Engineer: The target is a MoaD/ThiS family protein from Actinomycetota: MITVRFFAAAADAAGTESLELDASGLESVGAVAEQLADRFGGELRRVIDRSSFLLNGERVETVHSIAPGDAIDVLPPFAGG

The starting antibody Fv, numbered sequentially along each chain, is: VH: QVQLQESGAELVRPGASVKLSCKASGYTSTDYYMNWVKQRPGQGLEWIGNIYPGDGETNYNQKFKDKATLTVDKSSNTAYIQLSSPTSEDSAVYYCTREDSVTSYWGQGTTLTVSA VL: DIQLTQSPALMSASPGEKVTMTCSASSSVMFVYWYQQKPRSSPKPWIYLTSYLYSGVPARFSGSGSGTSYSLTISSMEAEDAATYYCQQGMESPLTFGGGTKLELK

Analyst: None of these binders has been made or assayed, so all structures and binding effects are predictions.

Engineer: What do heavy Glu57→Gln in CDR-H2 and heavy Ser101→Thr in CDR-H3 do?

Analyst: They are predicted to diminish binding. Heavy Glu57 forms salt bridges with target Arg46 and Arg50, while heavy Ser101 rests against target Leu75 and hydrogen-bonds to the Pro76 backbone. The variant has no reliable pose, so lost charge and crowding by threonine are only possible causes.

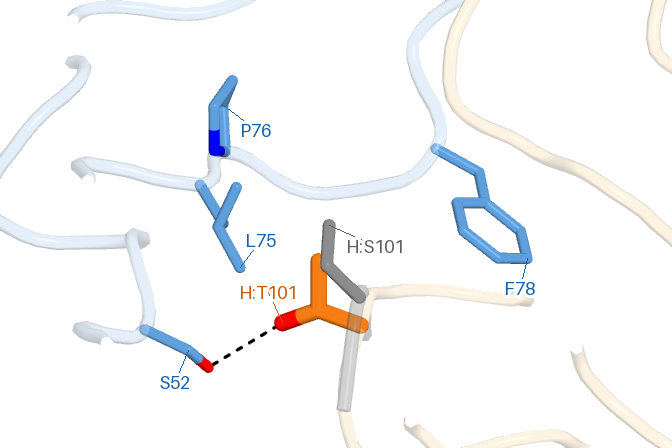
Heavy Ser101→Thr, with the old side chain gray, the new one orange, and target Ser52, Leu75, Pro76 and Phe78 blue. In every panel, a dashed line is a polar contact in that particular model; the text goes by what most predictions agree on, which may be fewer bonds.

Engineer: And heavy Ser101→Thr with its neighbour, heavy Asp100→Lys?

Analyst: That pair is predicted to diminish binding sharply. Heavy Asp100 originally hydrogen-bonds to target Ser52. Lysine may be unwelcome near the target's arginines, though the new arrangement is uncertain.

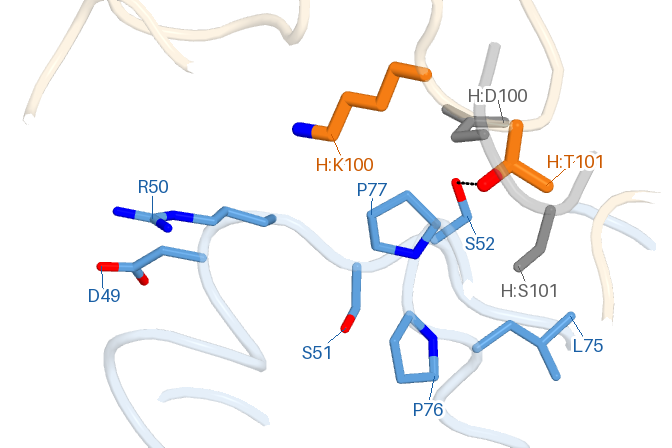
Heavy Asp100→Lys and Ser101→Thr beside target Arg50, Ser52, Leu75 and Pro76.

Engineer: What about light Leu49→Ala in CDR-L2?

Analyst: It is predicted to diminish binding. Leucine covers target Leu54 and Leu75, a hydrophobic patch on the strands. Alanine keeps no stable contact, apparently being too short to reach.

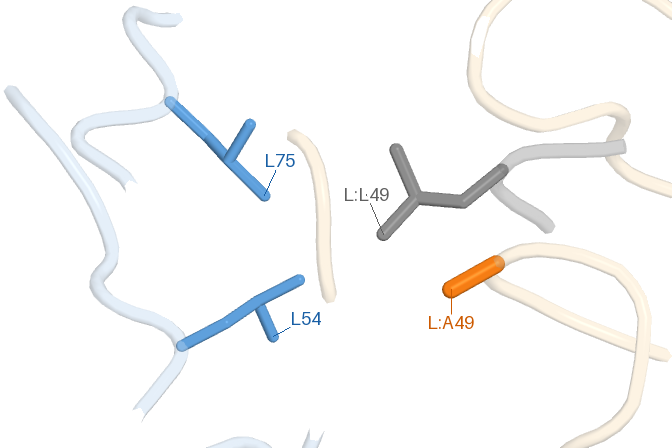
Light Leu49→Ala with target Leu54 and Leu75.

Engineer: How do heavy Tyr52→Ile in CDR-H2 and light Ser93→Lys in CDR-L3 fare?

Analyst: Greatly diminished binding is predicted. The tyrosine lies against target Arg50, and the serine grazes target Ala79 and Gly80. Losing an aromatic face beside arginine could matter, but this variant cannot be placed dependably, and either swap may be responsible.

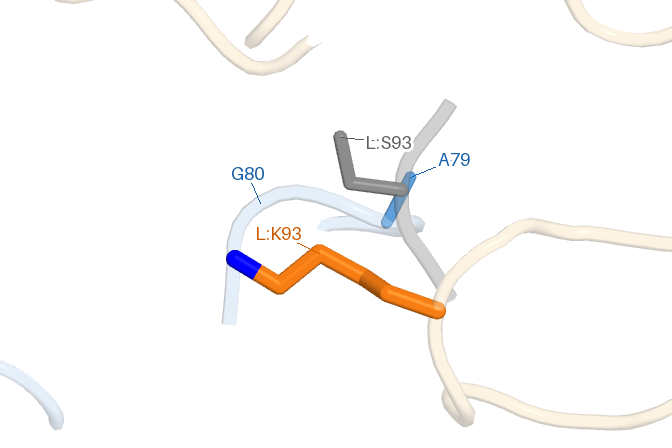
Light Ser93→Lys near target Ala79 and Gly80.

Engineer: Suppose heavy Tyr52→Phe comes with light Gly90→Ile in CDR-L3?

Analyst: Predicted binding is about unchanged, so the parent sequence stays. Phenylalanine still meets target Arg50, suggesting the ring suffices. Isoleucine gives up glycine's backbone hydrogen bond to target Ala79 and only brushes Pro76, Pro77 and Phe78. Light Gln88 also loses target Phe78, and light Leu95 loses target Ala79. The contacts don't explain why these losses cost so little.

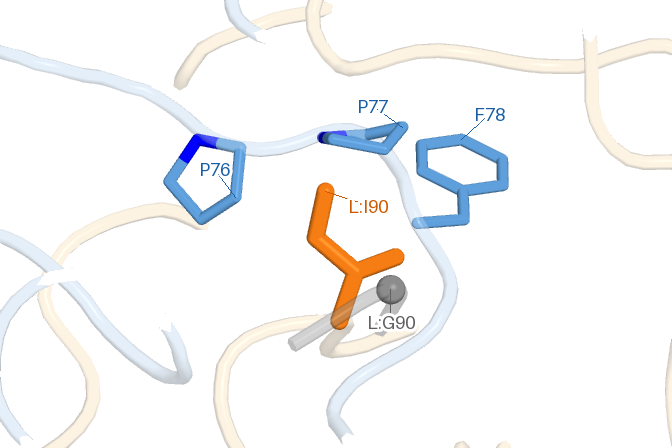
Light Gly90→Ile with target Pro76, Pro77 and Phe78.

Engineer: What follows from heavy Asp55→Glu and Glu57→Arg, both in CDR-H2?

Analyst: They are predicted to diminish binding severely. Both original acids pair with target Arg50, and heavy Glu57 also reaches target Arg46. No trustworthy pose emerges, but an arginine facing those positive charges would plausibly be repelled.

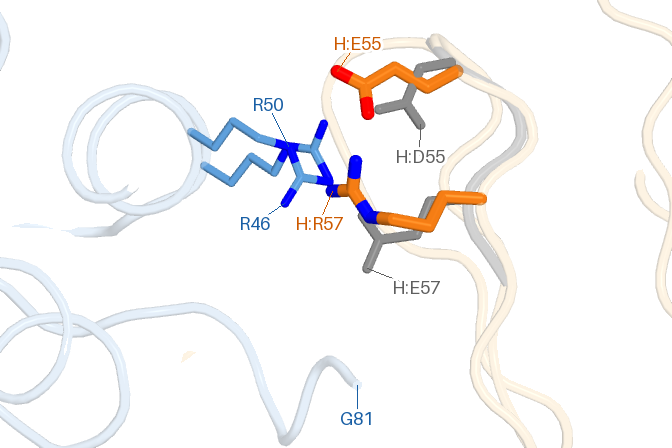
Heavy Asp55→Glu and Glu57→Arg, overlaid on the parent's pose, with target Arg46 and Arg50.

Engineer: And heavy Tyr33→Glu in CDR-H1 with heavy Val102→Tyr in CDR-H3?

Analyst: This round is predicted to diminish binding greatly. Heavy Tyr33 hydrogen-bonds to Arg50 on the target's helix and lies against both it and Pro77. Heavy Val102 fits against target Ser52 and Arg59. The lost ring or the added bulk could be at fault, but the new geometry is unresolved.

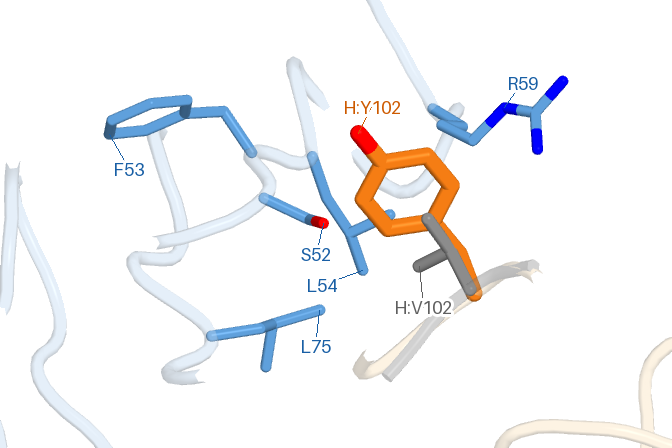
Heavy Val102→Tyr, overlaid on the parent's pose, with target Ser52, Leu54, Arg59 and Leu75.

Engineer: What does light Tyr52→Lys in CDR-L2 do?

Analyst: It is predicted to boost binding, and it enters the parent sequence. Lysine keeps the hydrogen bond to the backbone of target Gly57 and adds a salt bridge to Glu58 in the same loop. That charge pairing likely helps, even though light Gln88 loses contact with target Phe78.

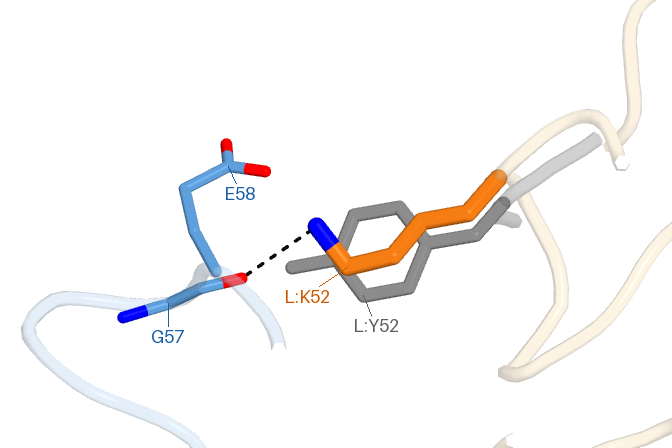
Light Tyr52→Lys beside target Gly57 and Glu58.

Engineer: How about heavy Tyr52→Asp and Asn59→Pro in CDR-H2?

Analyst: Together they are predicted to diminish binding. The aspartate gains a salt bridge to target Arg50, but heavy Asp55 and Glu57 lose theirs, so the acids may be competing. Proline settles against target Gly80, which asparagine only skimmed, while heavy Val102 loses a backbone hydrogen bond to target Arg59.

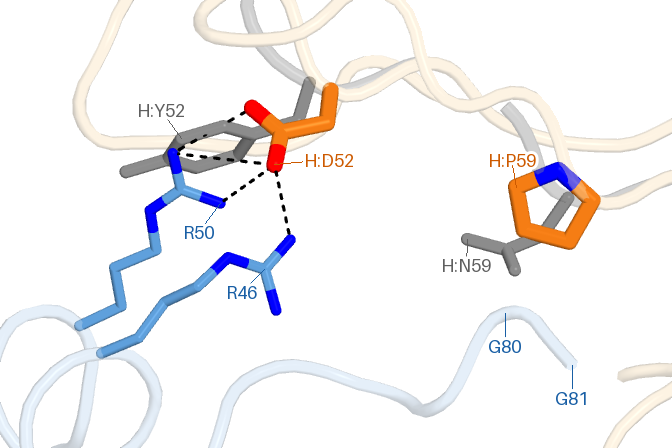
Heavy Tyr52→Asp and Asn59→Pro, with the parent overlaid on the new pose, near target Arg46, Arg50, Gly80 and Gly81.

Engineer: What of heavy Thr103→Glu in CDR-H3 plus light Met91→Phe in CDR-L3?

Analyst: A boost in binding is predicted, and both carry forward. Methionine only grazes target Ala8, Leu75 and Pro76, whereas phenylalanine nestles against Ala8, Pro76 and Phe78. Heavy position 103 just brushes target Arg59 before and after, and heavy Ser101 loses its hydrogen bond to target Pro76. Fuller hydrophobic packing is a plausible cause, though neither swap is isolated.

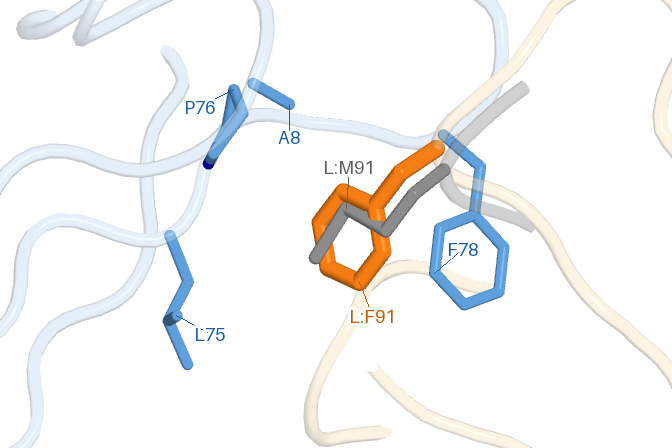
Light Met91→Phe among target Ala8, Leu75, Pro76 and Phe78.

Engineer: And heavy Ser101→Ala with light Met30→Glu in CDR-L1?

Analyst: These are predicted to boost binding, so both join the parent sequence. Alanine keeps serine's contact with target Leu75. Glutamate retains methionine's contacts with target Phe7 and Ala8 and adds a hydrogen bond to the Ala8 backbone. Light Phe31 gains target Leu75, but light Gly90 loses its bond to target Ala79, and light Phe91 loses target Pro76 and Phe78. That mixed exchange leaves the cause unclear.

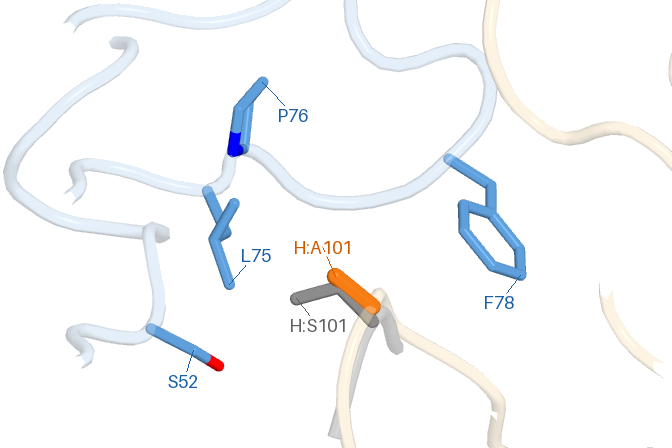
Heavy Ser101→Ala with target Ser52, Leu75, Pro76 and Phe78.

Engineer: What happens with heavy Asp100→Gly and, in CDR-L3, light Leu95→Lys?

Analyst: The prediction is sharply diminished binding. In the parent sequence, the aspartate now touches target Pro77, and the leucine sits against target Phe78 and Ala79. Glycine might loosen the loop, and lysine would bring charge to a nonpolar contact, but there is no dependable pose to confirm either.

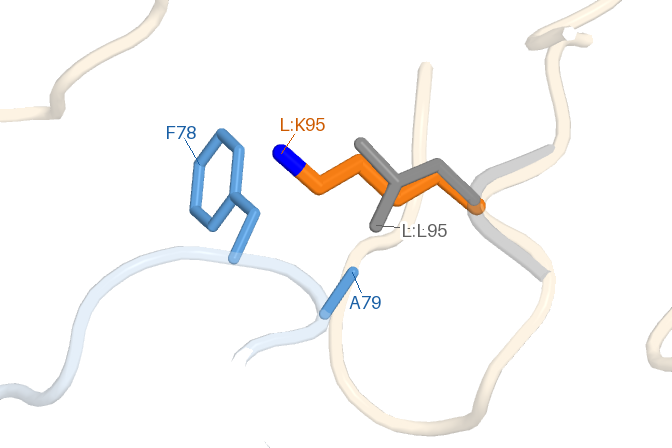
Light Leu95→Lys, overlaid on the parent's pose, with target Phe78 and Ala79.

Engineer: How do heavy Glu99→Phe in CDR-H3 and light Glu92→His in CDR-L3 compare?

Analyst: They are predicted to boost binding, and both are kept. Heavy position 99 contacts target Phe78 either way, but a nonpolar side chain probably suits that ring better than an acid. Light position 92 has no persistent contact in either form, though an indirect effect is possible. Light Gly90 regains its bond to target Ala79, light Phe91 picks up target Leu75 and Pro76, and light Glu30 loses its bond to target Ala8.

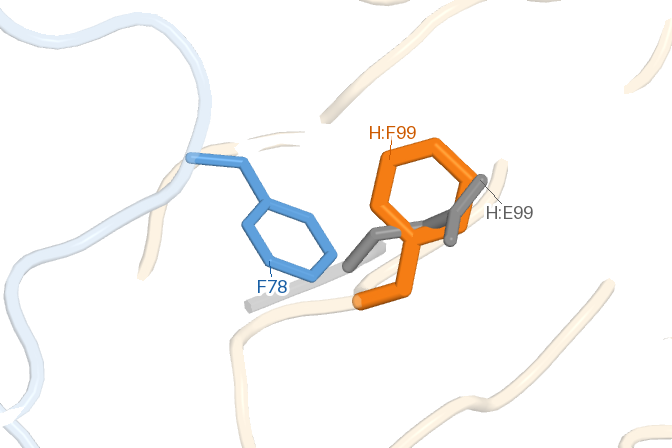
Heavy Glu99→Phe beside target Phe78.

Engineer: What about heavy Ala101→Val with light Leu49→Asp?

Analyst: That combination is predicted to diminish binding greatly. Both parent residues touch target Leu75, and the leucine also covers target Leu54. The variant's placement is uncertain, but aspartate would put charge on a hydrophobic patch, and branched valine may crowd it.

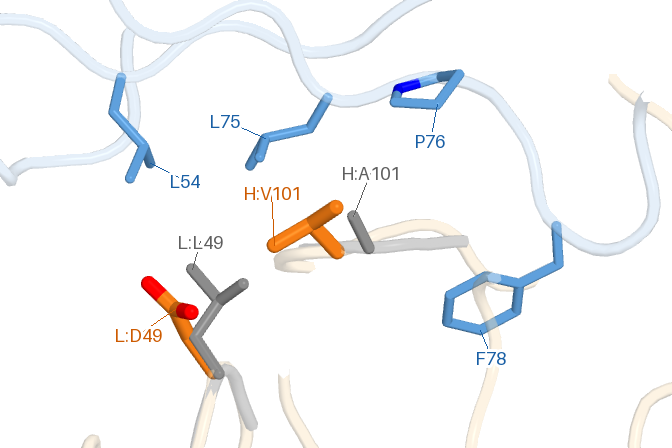
Heavy Ala101→Val and light Leu49→Asp, overlaid on the parent's pose, with target Leu54 and Leu75.

Engineer: And light Lys52→Arg alone?

Analyst: Predicted binding holds about level, and lysine stays. Both hydrogen-bond to the backbone of target Gly57, so either long, positive side chain seems to serve. Neither shows a salt bridge to target Glu58 here, which makes that earlier explanation less certain.

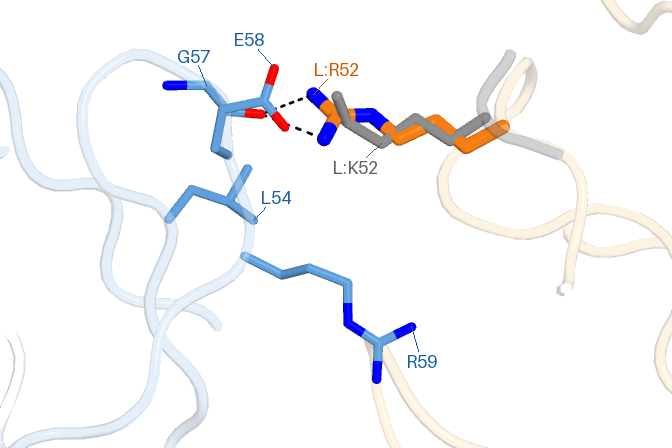
Light Lys52→Arg near target Gly57, Glu58 and Arg59.

Engineer: What does heavy Phe99→Leu do?

Analyst: It is predicted to leave binding much the same, so phenylalanine remains. Leucine also rests against target Phe78, suggesting that hydrophobic bulk is enough without an aromatic ring.

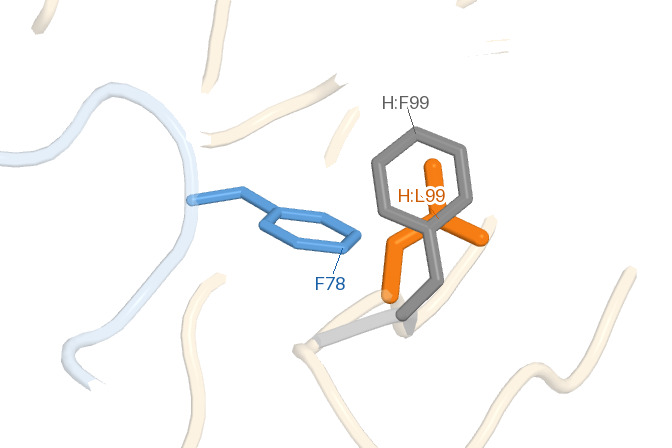
Heavy Phe99→Leu beside target Phe78.

Engineer: Suppose heavy Tyr33→Glu is paired with heavy Val102→Trp?

Analyst: The pair is predicted to diminish binding severely. Tryptophan keeps valine's contacts, hydrogen-bonds to target Ser52 and reaches Leu54 and Leu75, while light Glu30 gains target Ala8. However, heavy Glu33 loses tyrosine's hold on target Arg50 and Pro77. Heavy Tyr52 and Asp55 also release Arg50, and heavy framework Trp47 leaves target Ala79. Disruption around Arg50 seems to outweigh the gains, though either swap could cause it.

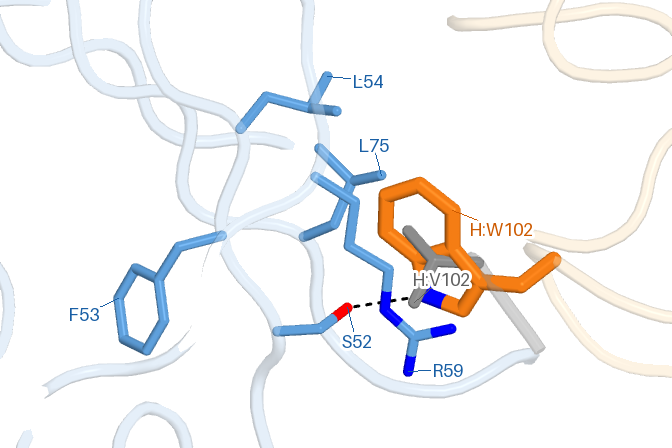
Heavy Val102→Trp with target Ser52, Leu54, Arg59 and Leu75.

Engineer: And light Ser93→Asn with light Leu95→Phe?

Analyst: Diminished binding is predicted. Serine sits against target Ala79, whereas asparagine only skims Gly80. Phenylalanine keeps leucine's contact with target Phe78 and adds Ala79, but light Gly90 loses its backbone bond there and light Phe91 loses target Pro76. The larger residues may displace CDR-L3.

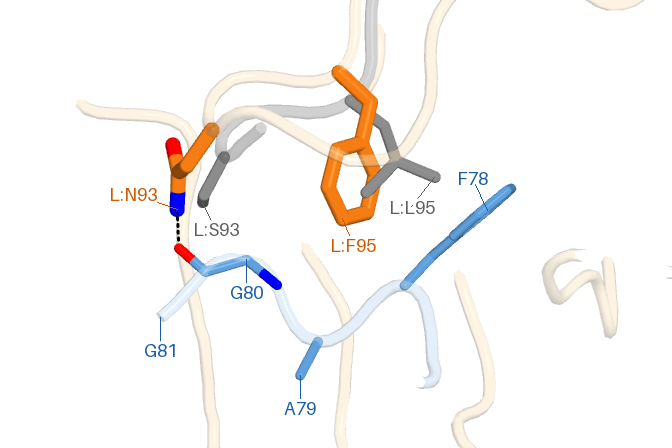
Light Ser93→Asn and Leu95→Phe with target Phe78, Ala79, Gly80 and Gly81.

Engineer: Which design is best overall?

Analyst: It carries heavy Glu99→Phe, Ser101→Ala and Thr103→Glu, with light Met30→Glu, Tyr52→Lys, Met91→Phe and Glu92→His. Its interface is confidently modelled, and its predicted binding is far better than at the start: VH: QVQLQESGAELVRPGASVKLSCKASGYTSTDYYMNWVKQRPGQGLEWIGNIYPGDGETNYNQKFKDKATLTVDKSSNTAYIQLSSPTSEDSAVYYCTRFDAVESYWGQGTTLTVSA VL: DIQLTQSPALMSASPGEKVTMTCSASSSVEFVYWYQQKPRSSPKPWIYLTSKLYSGVPARFSGSGSGTSYSLTISSMEAEDAATYYCQQGFHSPLTFGGGTKLELK

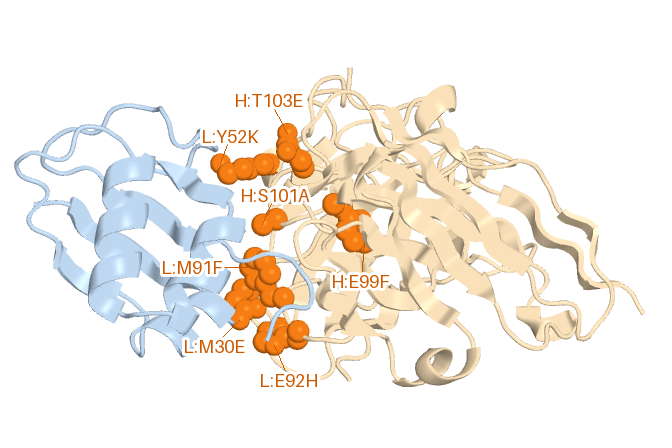
The whole final complex, with the target pale blue, the binder pale orange and side chains differing from the start as orange spheres.

Engineer: What does this target want from a binder?

Analyst: The predictions favor surrounding target Arg50 with heavy Tyr33, an aromatic ring at heavy 52 and acids at heavy 55 and 57. Target Arg59 takes compact heavy Val102 and, in the final model, a salt bridge from heavy Glu103. Lysine or arginine at light 52 suits the target's Gly57 loop.

Elsewhere they favor fitted hydrophobic contacts. Light Leu49 covers target Leu54 and Leu75, with small heavy Ala101 alongside, and light Phe31 spans target Phe7 and Leu75. Target Phe78 takes phenylalanine or leucine at heavy 99, together with light Tyr33, Phe91 and Leu95.

They argue against shortening light Leu49. On the less direct evidence of paired swaps, they also disfavor lost rings or added positive charge near target Arg50, charge at light 49 or 95, branching at heavy 101, large aromatics at heavy 102, and enlarging light 93 and 95 together.